# Side-chain swaps in a nanobody against an SH3 domain-binding protein

The target is SH3 domain-binding glutamic acid-rich-like protein 1 from Percomorphaceae: MVIKVYIASSSGSTSIKKQQQDVMGFLAANKIEFEECDIAANEANRKWMRENVPEESRPATGNPLPPQIFNESKYCGEAEALAKKEQQ

The starting nanobody, numbered sequentially along its chain, is: QVKLEESGGGLVQAGGSLRLSCAASGSTSLIYSMGWFRQAPGKEREFVADINFISGRTYYADSVKGRFTIYRDNYKNTVYLQMNSLKPEDTAVYYCNAKSFAAPGAYWGQGTQVTVSS

Folding the sequences together gives this model.
């Protein structure tokens, strides 16, 4: 089991920075090993993340934003999205 | 390898209160959210409430906002749903739900019946 967290190391968004800190802090506090996949300077990571977020988890416009969490290649979601996706 | 046990359901008069509990056991360190869904006879399962363990935020369906409160016991893998001002339309089987990094999809409990009489 390899947990991968796609992050942007150079994000200007305070919201994205906080969400990334919350995810990594949660994983560390629970002693869960994970691999950081930086999308800021790594085009392959950015492309892979954008292509592998499920359609139902994508924003209405634009590309999926970090952080995004995968177990191997299987999407685990972002910290706050899942409950809202099941509502109309 | 997560098992969810719901409890606290029952029969209550309209305007009354109940507290549901959901205890998670097994491989619980990878659980990142827990919540509640409900299903009334002849209707689709609908979202009720969720608490995200990563952010600490809570989420509610519009139909229960202000009446129901979800919260977590920080020392146990247990979440609670405090249901106040209950209405007959809240009658349903309530299912606990947990999401974990260990597996895709969600874990579900067997459900607990809540019946609100007028």
């Amino acid at each position: 089991m390899v947990i991968k967290v796609y992050i942007a190391s150079s994000s200007g968004s305070t919201s994205i920075k906080k969400q990334q800190q919350d995810v990594m802090g949660f994983l560390a506090a629970n002693k869960i090993e994970f691999e950081e996949c930086d999308i800021a300077a790594n085009e392959a990571n950015r492309k892979w993340m954008r292509e592998n977020v499920p359609e139902e988890s994508r924003p209405a416009t634009g590309n999926p934003l970090p952080p995004q969490i995968f177990n191997e290649s299987k999407y685990c979601g972002e910290a706050e999205a899942l409950a809202k996706k099941e509502q109309q | 390898q997560v098992k969810l046990e719901e409890s606290g359901g029952g029969l209550v008069q309209a305007g009354g209160s109940l507290r549901l509990s959901c205890a998670a056991s097994g491989s619980t360190s990878l659980i990142y959210s827990m919540g509640w869904f409900r299903q009334a006879p002849g209707k689709e399962r609908e979202f009720v409430a969720d608490i995200n363990f990563i952010s600490g935020r809570t989420y509610y369906a519009d139909s229960v906002k202000g009446r129901f409160t979800i919260y977590r016991d920080n020392y146990k893998n247990t979440v609670y749903l405090q249901m106040n001002s209950l209405k007959p339309e809240d009658t349903a089987v309530y299912y606990c739900n947990a999401k974990s990094f260990a597996a895709p999809g969600a874990y579900w409990g067997q459900g607990t019946q809540v019946t609100v009489s007028s």

All structures and binding outcomes here come from computation, and none from measurement.

1. Is the Ile31Leu/Ser55Asn candidate expected to keep, gain or lose binding? It is likely to keep it, and the starting design remains the parent, the best design so far. In the binder's CDR1 loop, either residue at 31 only grazes target Phe26. In CDR2, Ser55 hydrogen-bonds to target Glu80, whereas Asn55 merely brushes it, and neighboring Ile54 comes off target Ala79. These contacts seem to be cheap to give up.

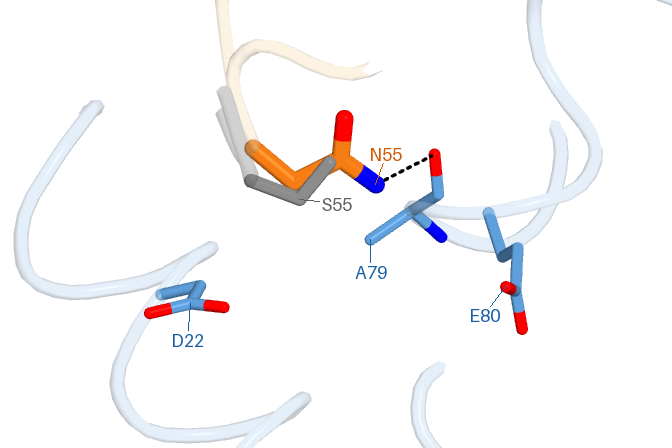
Ser55Asn near target Asp22, Ala79 and Glu80, with the old side chain gray, the new one orange and target residues blue. In every panel, a dashed line is a polar contact in that particular model; the text goes by what most predictions agree on, which may be fewer bonds.

2. What does Ser29Pro/Lys99Ser do to predicted affinity? It lowers it. In the parent, Ser29 lightly touches target Phe26, Asn30 and Ile32, while Lys99 in CDR3 rests against target Leu82. The candidate has no reliable bound structure to inspect. Proline may constrain CDR1, or serine may be too short to replace lysine, but the effects cannot be separated.

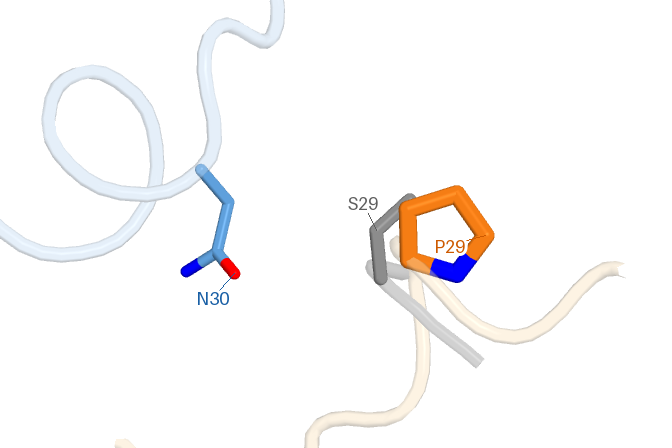
Ser29Pro beside target Asn30.

3. Consider Ile54Trp/Tyr59Asn: does it raise, lower or preserve binding? It lowers it, by prediction. The parent's Ile54 nestles against target Asp22, Val23, Phe26 and Ala79, and its Tyr59 hydrogen-bonds to target Glu80 while lying on Ala83 and Lys84. No dependable pose emerges afterward. Tryptophan could crowd the first site, and asparagine could fall short of the second.

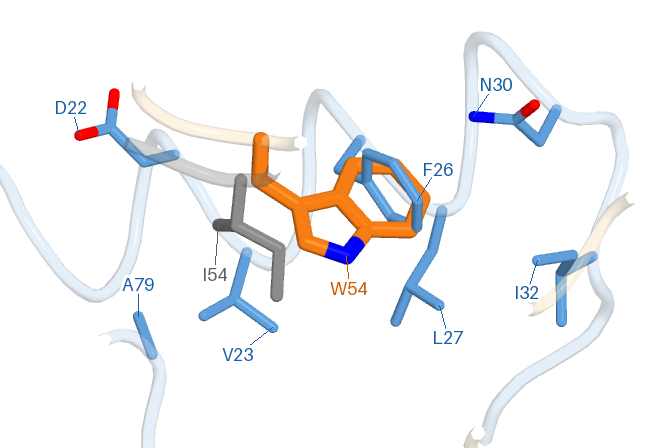
Ile54Trp laid onto the parent's pose, among target Asp22, Val23, Phe26 and Ala79.

4. After Ser29Lys, is the binder expected to attach better? No, about as before, so the parent stays. Lysine, like serine, only skims target Phe26, Asn30 and Ile32. The position appears to sit at the rim of the interface, where a long, charged side chain can be accommodated without finding a partner.

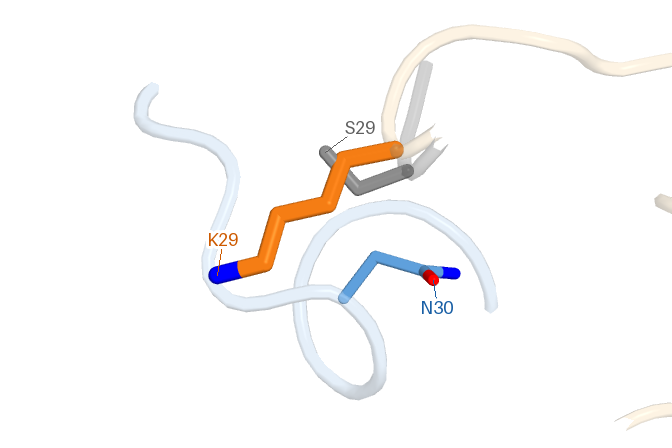
Ser29Lys beside target Asn30.

5. Does Ser29Asp/Phe53Ile make the binder bind better? No, it is predicted to bind worse, and its placement becomes uncertain. In the parent, Ser29 makes only glancing contact, but Phe53 in CDR2 lies against target Phe26. Losing that pairing of aromatic rings is a plausible cause, though the new negative charge at 29 may also matter.

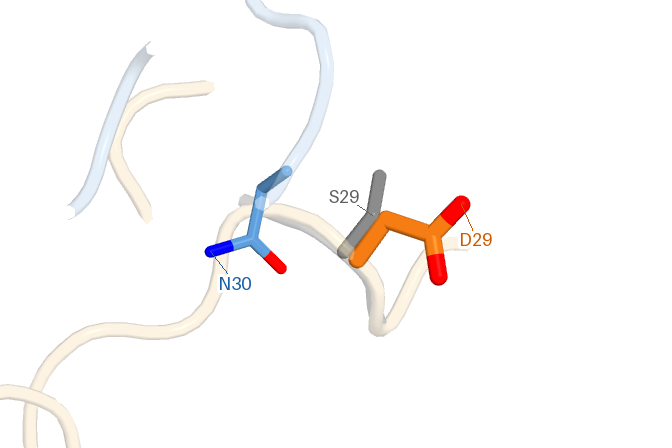
Ser29Asp laid onto the parent's pose, beside target Asn30.

6. Should we expect Lys99Trp to keep, gain or lose binding? It is likely to lose binding. The parent's Lys99 leans on target Leu82, and with tryptophan there the complex cannot be modelled with confidence. A hydrophobic neighbor does not guarantee room for a large hydrophobic residue: the rigid ring may not fit where a slender, flexible chain does.

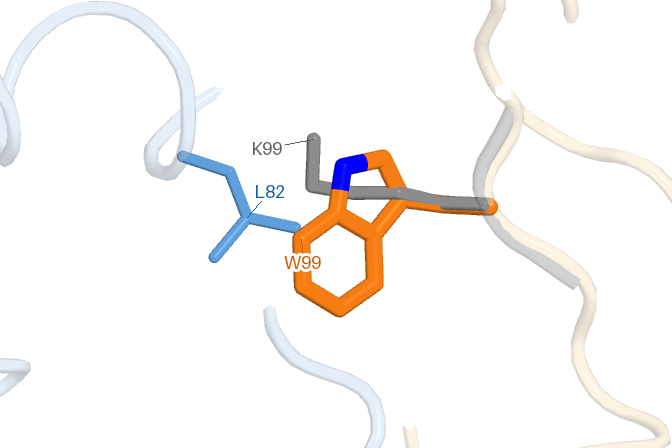
Lys99Trp laid onto the parent's pose, beside target Leu82.

7. What does Leu30Tyr/Phe101Leu do to computed affinity? It raises it greatly, and this candidate becomes the parent. In CDR1, Tyr30 keeps leucine's contacts with target Met1 and Ile32 and also reaches Ile3. In CDR3, Leu101 retains the backbone hydrogen bond to target Asn71 and the contact with Cys76, but gives up phenylalanine's contacts with target Phe26, Leu27 and Ile69. Broader coverage at 30 or relieved crowding at 101 could explain the gain, since neither swap is tested alone.

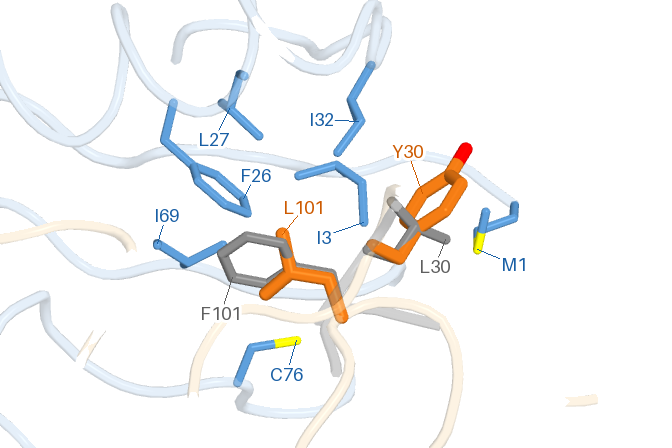
Leu30Tyr/Phe101Leu among target Met1, Ile3, Phe26, Leu27, Ile32, Ile69 and Cys76.

8. Take Ile54Leu/Lys99Gly: is binding raised, lowered or preserved? It is sharply lowered in the prediction. Compared with isoleucine, the binder's Leu54 stays on target Val23 and Phe26 and trades Asp22 for Ala79. Binder position 99 has no stable contact in either this parent or the candidate. The contacts do not explain so large a loss, though glycine might loosen CDR3.

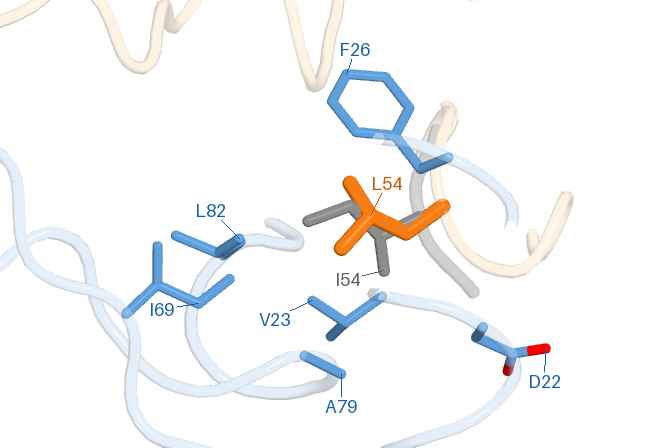
Ile54Leu near target Asp22, Val23, Phe26 and Ala79.

9. With Ser55Tyr/Tyr59Ile, does the binder attach better than before? Yes, it is predicted to attach far better, and both swaps are carried forward. Where the binder's Ser55 hardly reaches the target, Tyr55 spreads over target Gln19, Asp22, Val23 and Glu78. Binder Ile59 loses tyrosine's hydrogen bond to target Glu80 and its contact with Leu82, and rests against Glu80 instead. The pose shifts: binder Tyr32 meets target Cys76 and hydrogen-bonds to the Gly77 backbone, while binder Phe53 leaves target Phe26. The new ring and the reseating may both contribute.

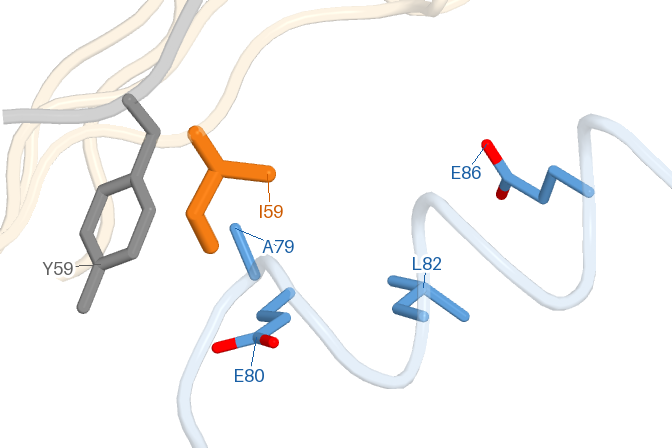
Tyr59Ile near target Ala79, Glu80, Leu82 and Glu86.

10. Does Tyr55His/Lys99Ile improve binding? No, predicted binding goes down. The binder's Ile99 settles on target Ala79 and Leu82, where lysine now makes only faint contact. However, its His55 keeps just target Asp22 from tyrosine's broad footprint. Binder Arg57 also loses a salt bridge to target Glu78, which now lies near the binder's acidic Asp50. These costs seem to outweigh the added packing.

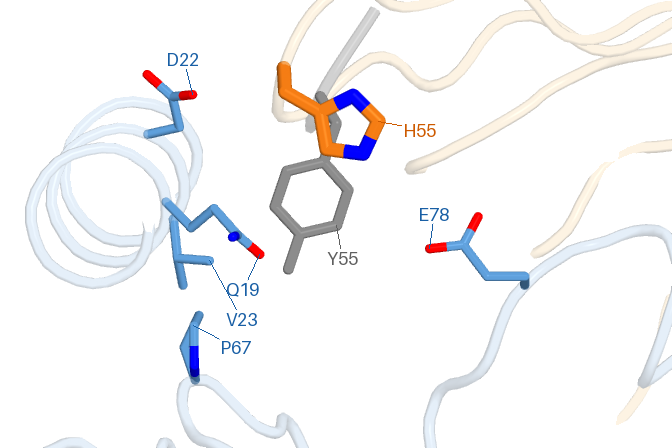
Tyr55His near target Gln19, Asp22, Val23 and Glu78.

11. Is Ser29His expected to keep, gain or lose binding? It is likely to keep it, so the parent is unchanged. The binder's His29 lies against target Asn30, which serine only brushes. As with lysine here, a larger side chain brings no clear benefit, suggesting that contact at this edge is worth little.

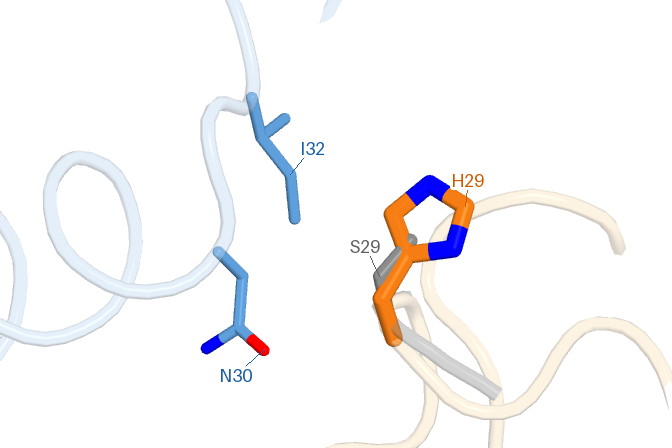
Ser29His beside target Asn30 and Ile32.

12. What does Lys99Arg do to modelled affinity? It raises it, giving a new parent. The binder's Lys99 only grazes target Gly77, Glu78 and Ala79, whereas Arg99 lies along target Ala79 and Leu82 and forms a salt bridge with Glu86. Arginine's longer reach and broad charged tip probably let it do both jobs. The binder's framework joins in too, with Phe37 on target Ala83, Phe47 on target Glu80 and a backbone hydrogen bond from Arg45 to target Gln87, although binder Pro104 leaves target Asn71 and Cys76.

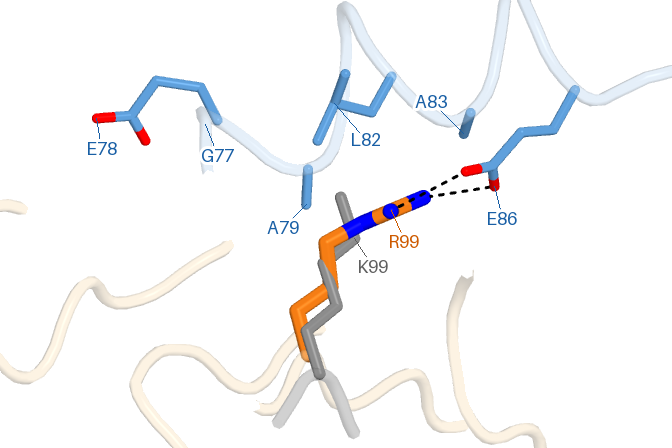
Lys99Arg near target Gly77, Glu78, Ala79, Leu82 and Glu86.

13. Consider Arg57Glu/Arg99His: does it raise, lower or preserve binding? The prediction is that it lowers it. The binder's Arg57 in CDR2 scarcely touches target Gln19, and Glu57 finds no lasting partner. Its His99 loses both the packing and the salt bridge to target Glu86, and the pose shifts. That is the more visible loss, but adding an acid near an acidic target may hurt as well.

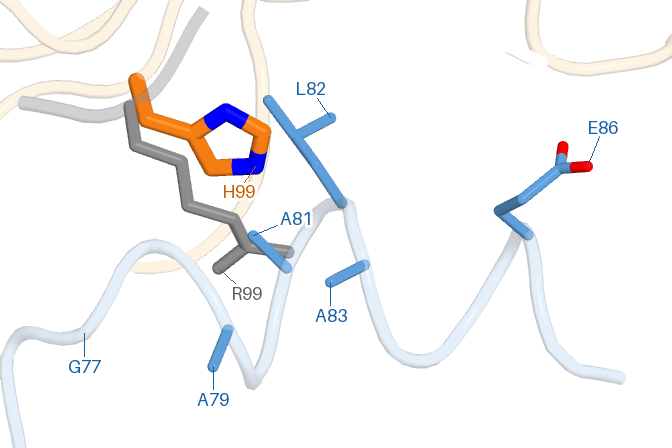
Arg99His near target Ala79, Leu82, Ala83 and Glu86.

14. After Asp50Met/Tyr55Leu, does the binder attach better? No, it is predicted to attach far less well. In CDR2, Met50 removes a negative charge close to target Glu78 and touches Ala83, which looks helpful. But binder Leu55 exchanges target Gln19 and Val23 for Ala79, and binder Tyr32 loses its hold on target Cys76 and Gly77. Any relief from repulsion appears too small to compensate.

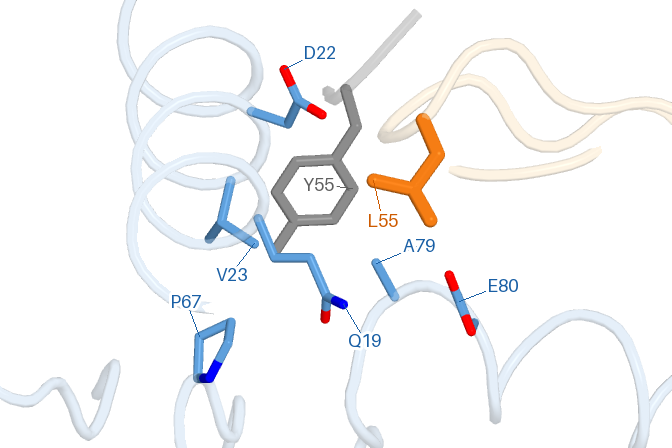
Tyr55Leu near target Gln19, Asp22, Val23 and Ala79.

15. Does Tyr55Glu make binding stronger? No, computed binding is much weaker. A ring covering target Gln19, Asp22 and Val23 gives way to a carboxylate that only skims Asp22 and Ala79. Binder Tyr32 again leaves target Cys76 and Gly77, and a new salt bridge from binder Arg57 to target Glu80 does not rescue the candidate. This lone swap shows that position 55 matters, probably through lost packing and repulsion from target Asp22.

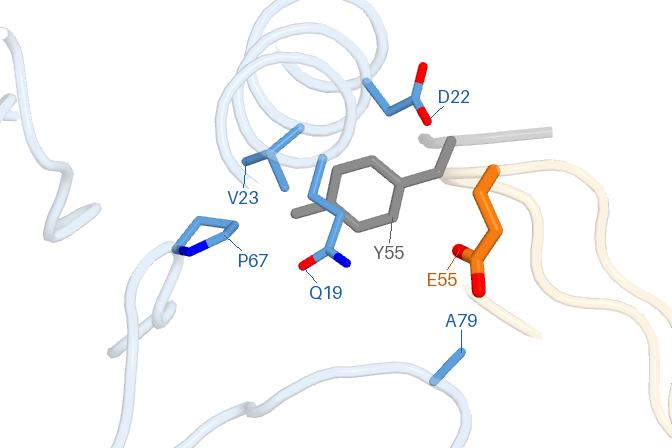
Tyr55Glu near target Gln19, Asp22, Val23 and Ala79.

16. Would we expect Ser29His/Ile54Lys to keep, gain or lose binding? It is likely to lose a great deal, and no trustworthy pose is found. The parent's Ser29 is peripheral, while its Ile54 sits against target Asp22, Val23 and Phe26. Since Ser29His alone is neutral in an earlier parent, suspicion falls on Lys54, which would put a charge against a largely hydrophobic patch.

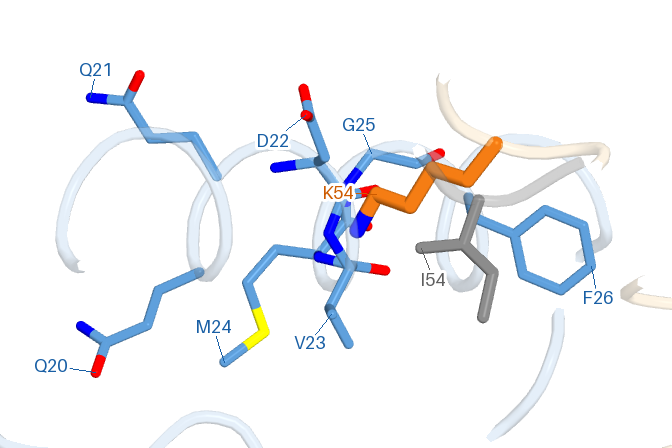
Ile54Lys laid onto the parent's pose, near target Asp22, Val23 and Phe26.

17. What does Asn52Asp/Asn97Asp do to predicted affinity? It lowers it. Both binder asparagines make only slight contact in the parent. Afterward, Asp52 in CDR2 sits near the like charge of target Glu78, while Asp97 in CDR3 forms a salt bridge with target Lys84. The binder shifts, and its Tyr32 hydrogen-bonds to target Glu80 instead of Gly77. Repulsion and displacement may cost more than the bridge returns.

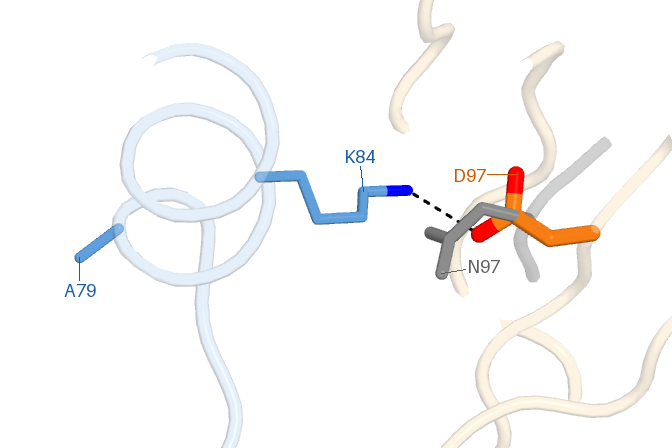
Asn97Asp near target Ala79 and Lys84.

18. Take Tyr30Phe/Leu101Tyr: is binding raised, lowered or preserved? It is predicted to fall steeply. The binder's Phe30 touches target Met1 and Ile32 just as tyrosine does. Its Tyr101 keeps leucine's contacts and adds target Ile3, Phe26, Leu27 and Ile69, yet binder Tyr32 loses its hydrogen bond to target Gly77. Crowding by a ring at 101 would agree with candidate 7, but so would a need for the hydroxyl at 30.

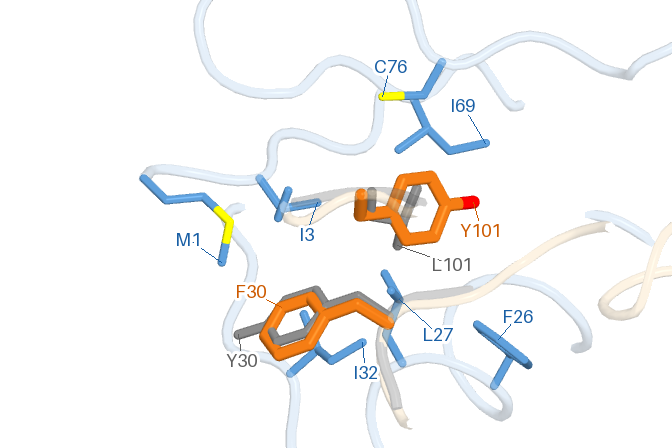
Tyr30Phe/Leu101Tyr among target Met1, Ile3, Phe26, Leu27, Ile32, Ile69 and Cys76.

19. With Ile54Arg/Tyr55Phe, does the binder attach better than before? No, it is expected to attach far less well. The binder's Phe55 preserves tyrosine's packing against target Gln19, Asp22 and Val23. Its Arg54, however, abandons isoleucine's seat on target Asp22, Val23 and Phe26, and merely grazes Val23 and Gly77. As with lysine, a long, charged residue at 54 is the likelier cause.

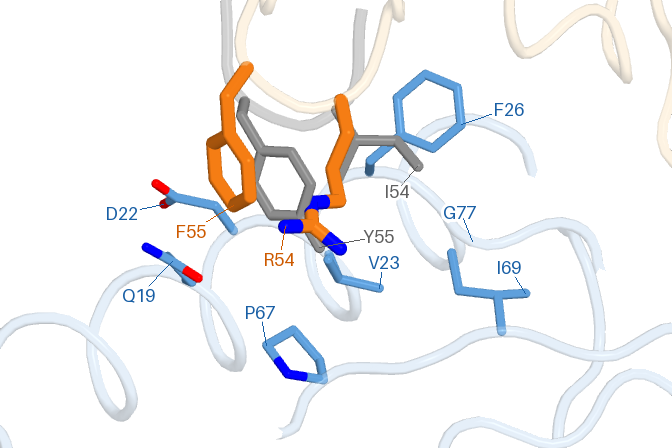
Ile54Arg/Tyr55Phe near target Gln19, Asp22, Val23, Phe26 and Gly77.

The best design overall is candidate 12, which carries Leu30Tyr/Ser55Tyr/Tyr59Ile/Lys99Arg/Phe101Leu. Its interface is modelled with confidence, and it is predicted to bind far better than the start.

Its sequence is: QVKLEESGGGLVQAGGSLRLSCAASGSTSYIYSMGWFRQAPGKEREFVADINFIYGRTIYADSVKGRFTIYRDNYKNTVYLQMNSLKPEDTAVYYCNARSLAAPGAYWGQGTQVTVSS

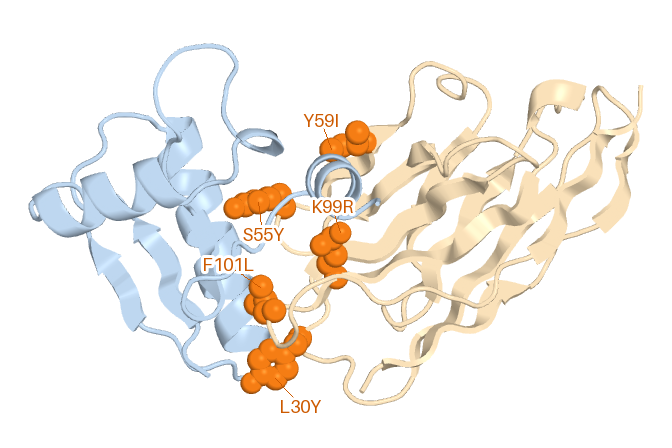
The whole final complex, with the target pale blue, the binder pale orange and side chains that differ from the start as orange spheres.

What, then, does this target want from a binder? The predictions favor close packing on the target helix bearing Gln19, Asp22, Val23 and Phe26, supplied by isoleucine at binder position 54 and tyrosine at 55, with Phe53 alongside. They also favor arginine at binder position 99, which lies across target Ala79 and Leu82 to pair with Glu86.

Around these, the favored binder has Tyr30 on target Met1 and Ile32, Leu101 beside target Cys76 with its backbone bonded to Asn71, and Tyr32 bonded to the target's Gly77 backbone. The binder's Tyr30, Leu101 and Ile59 all arrive in paired swaps, so their separate worth is uncertain. Its position 29 accepts lysine or histidine without benefit.

The predictions weigh against glutamate at binder position 55 and tryptophan at 99. Less directly, they disfavor positive charge at 54, smaller side chains at 55, an aromatic ring at 101 and further acids near target Glu78. They also caution against trusting an added contact or salt bridge by itself, since several candidates gain one while disturbing the rest of the interface and are predicted to bind worse.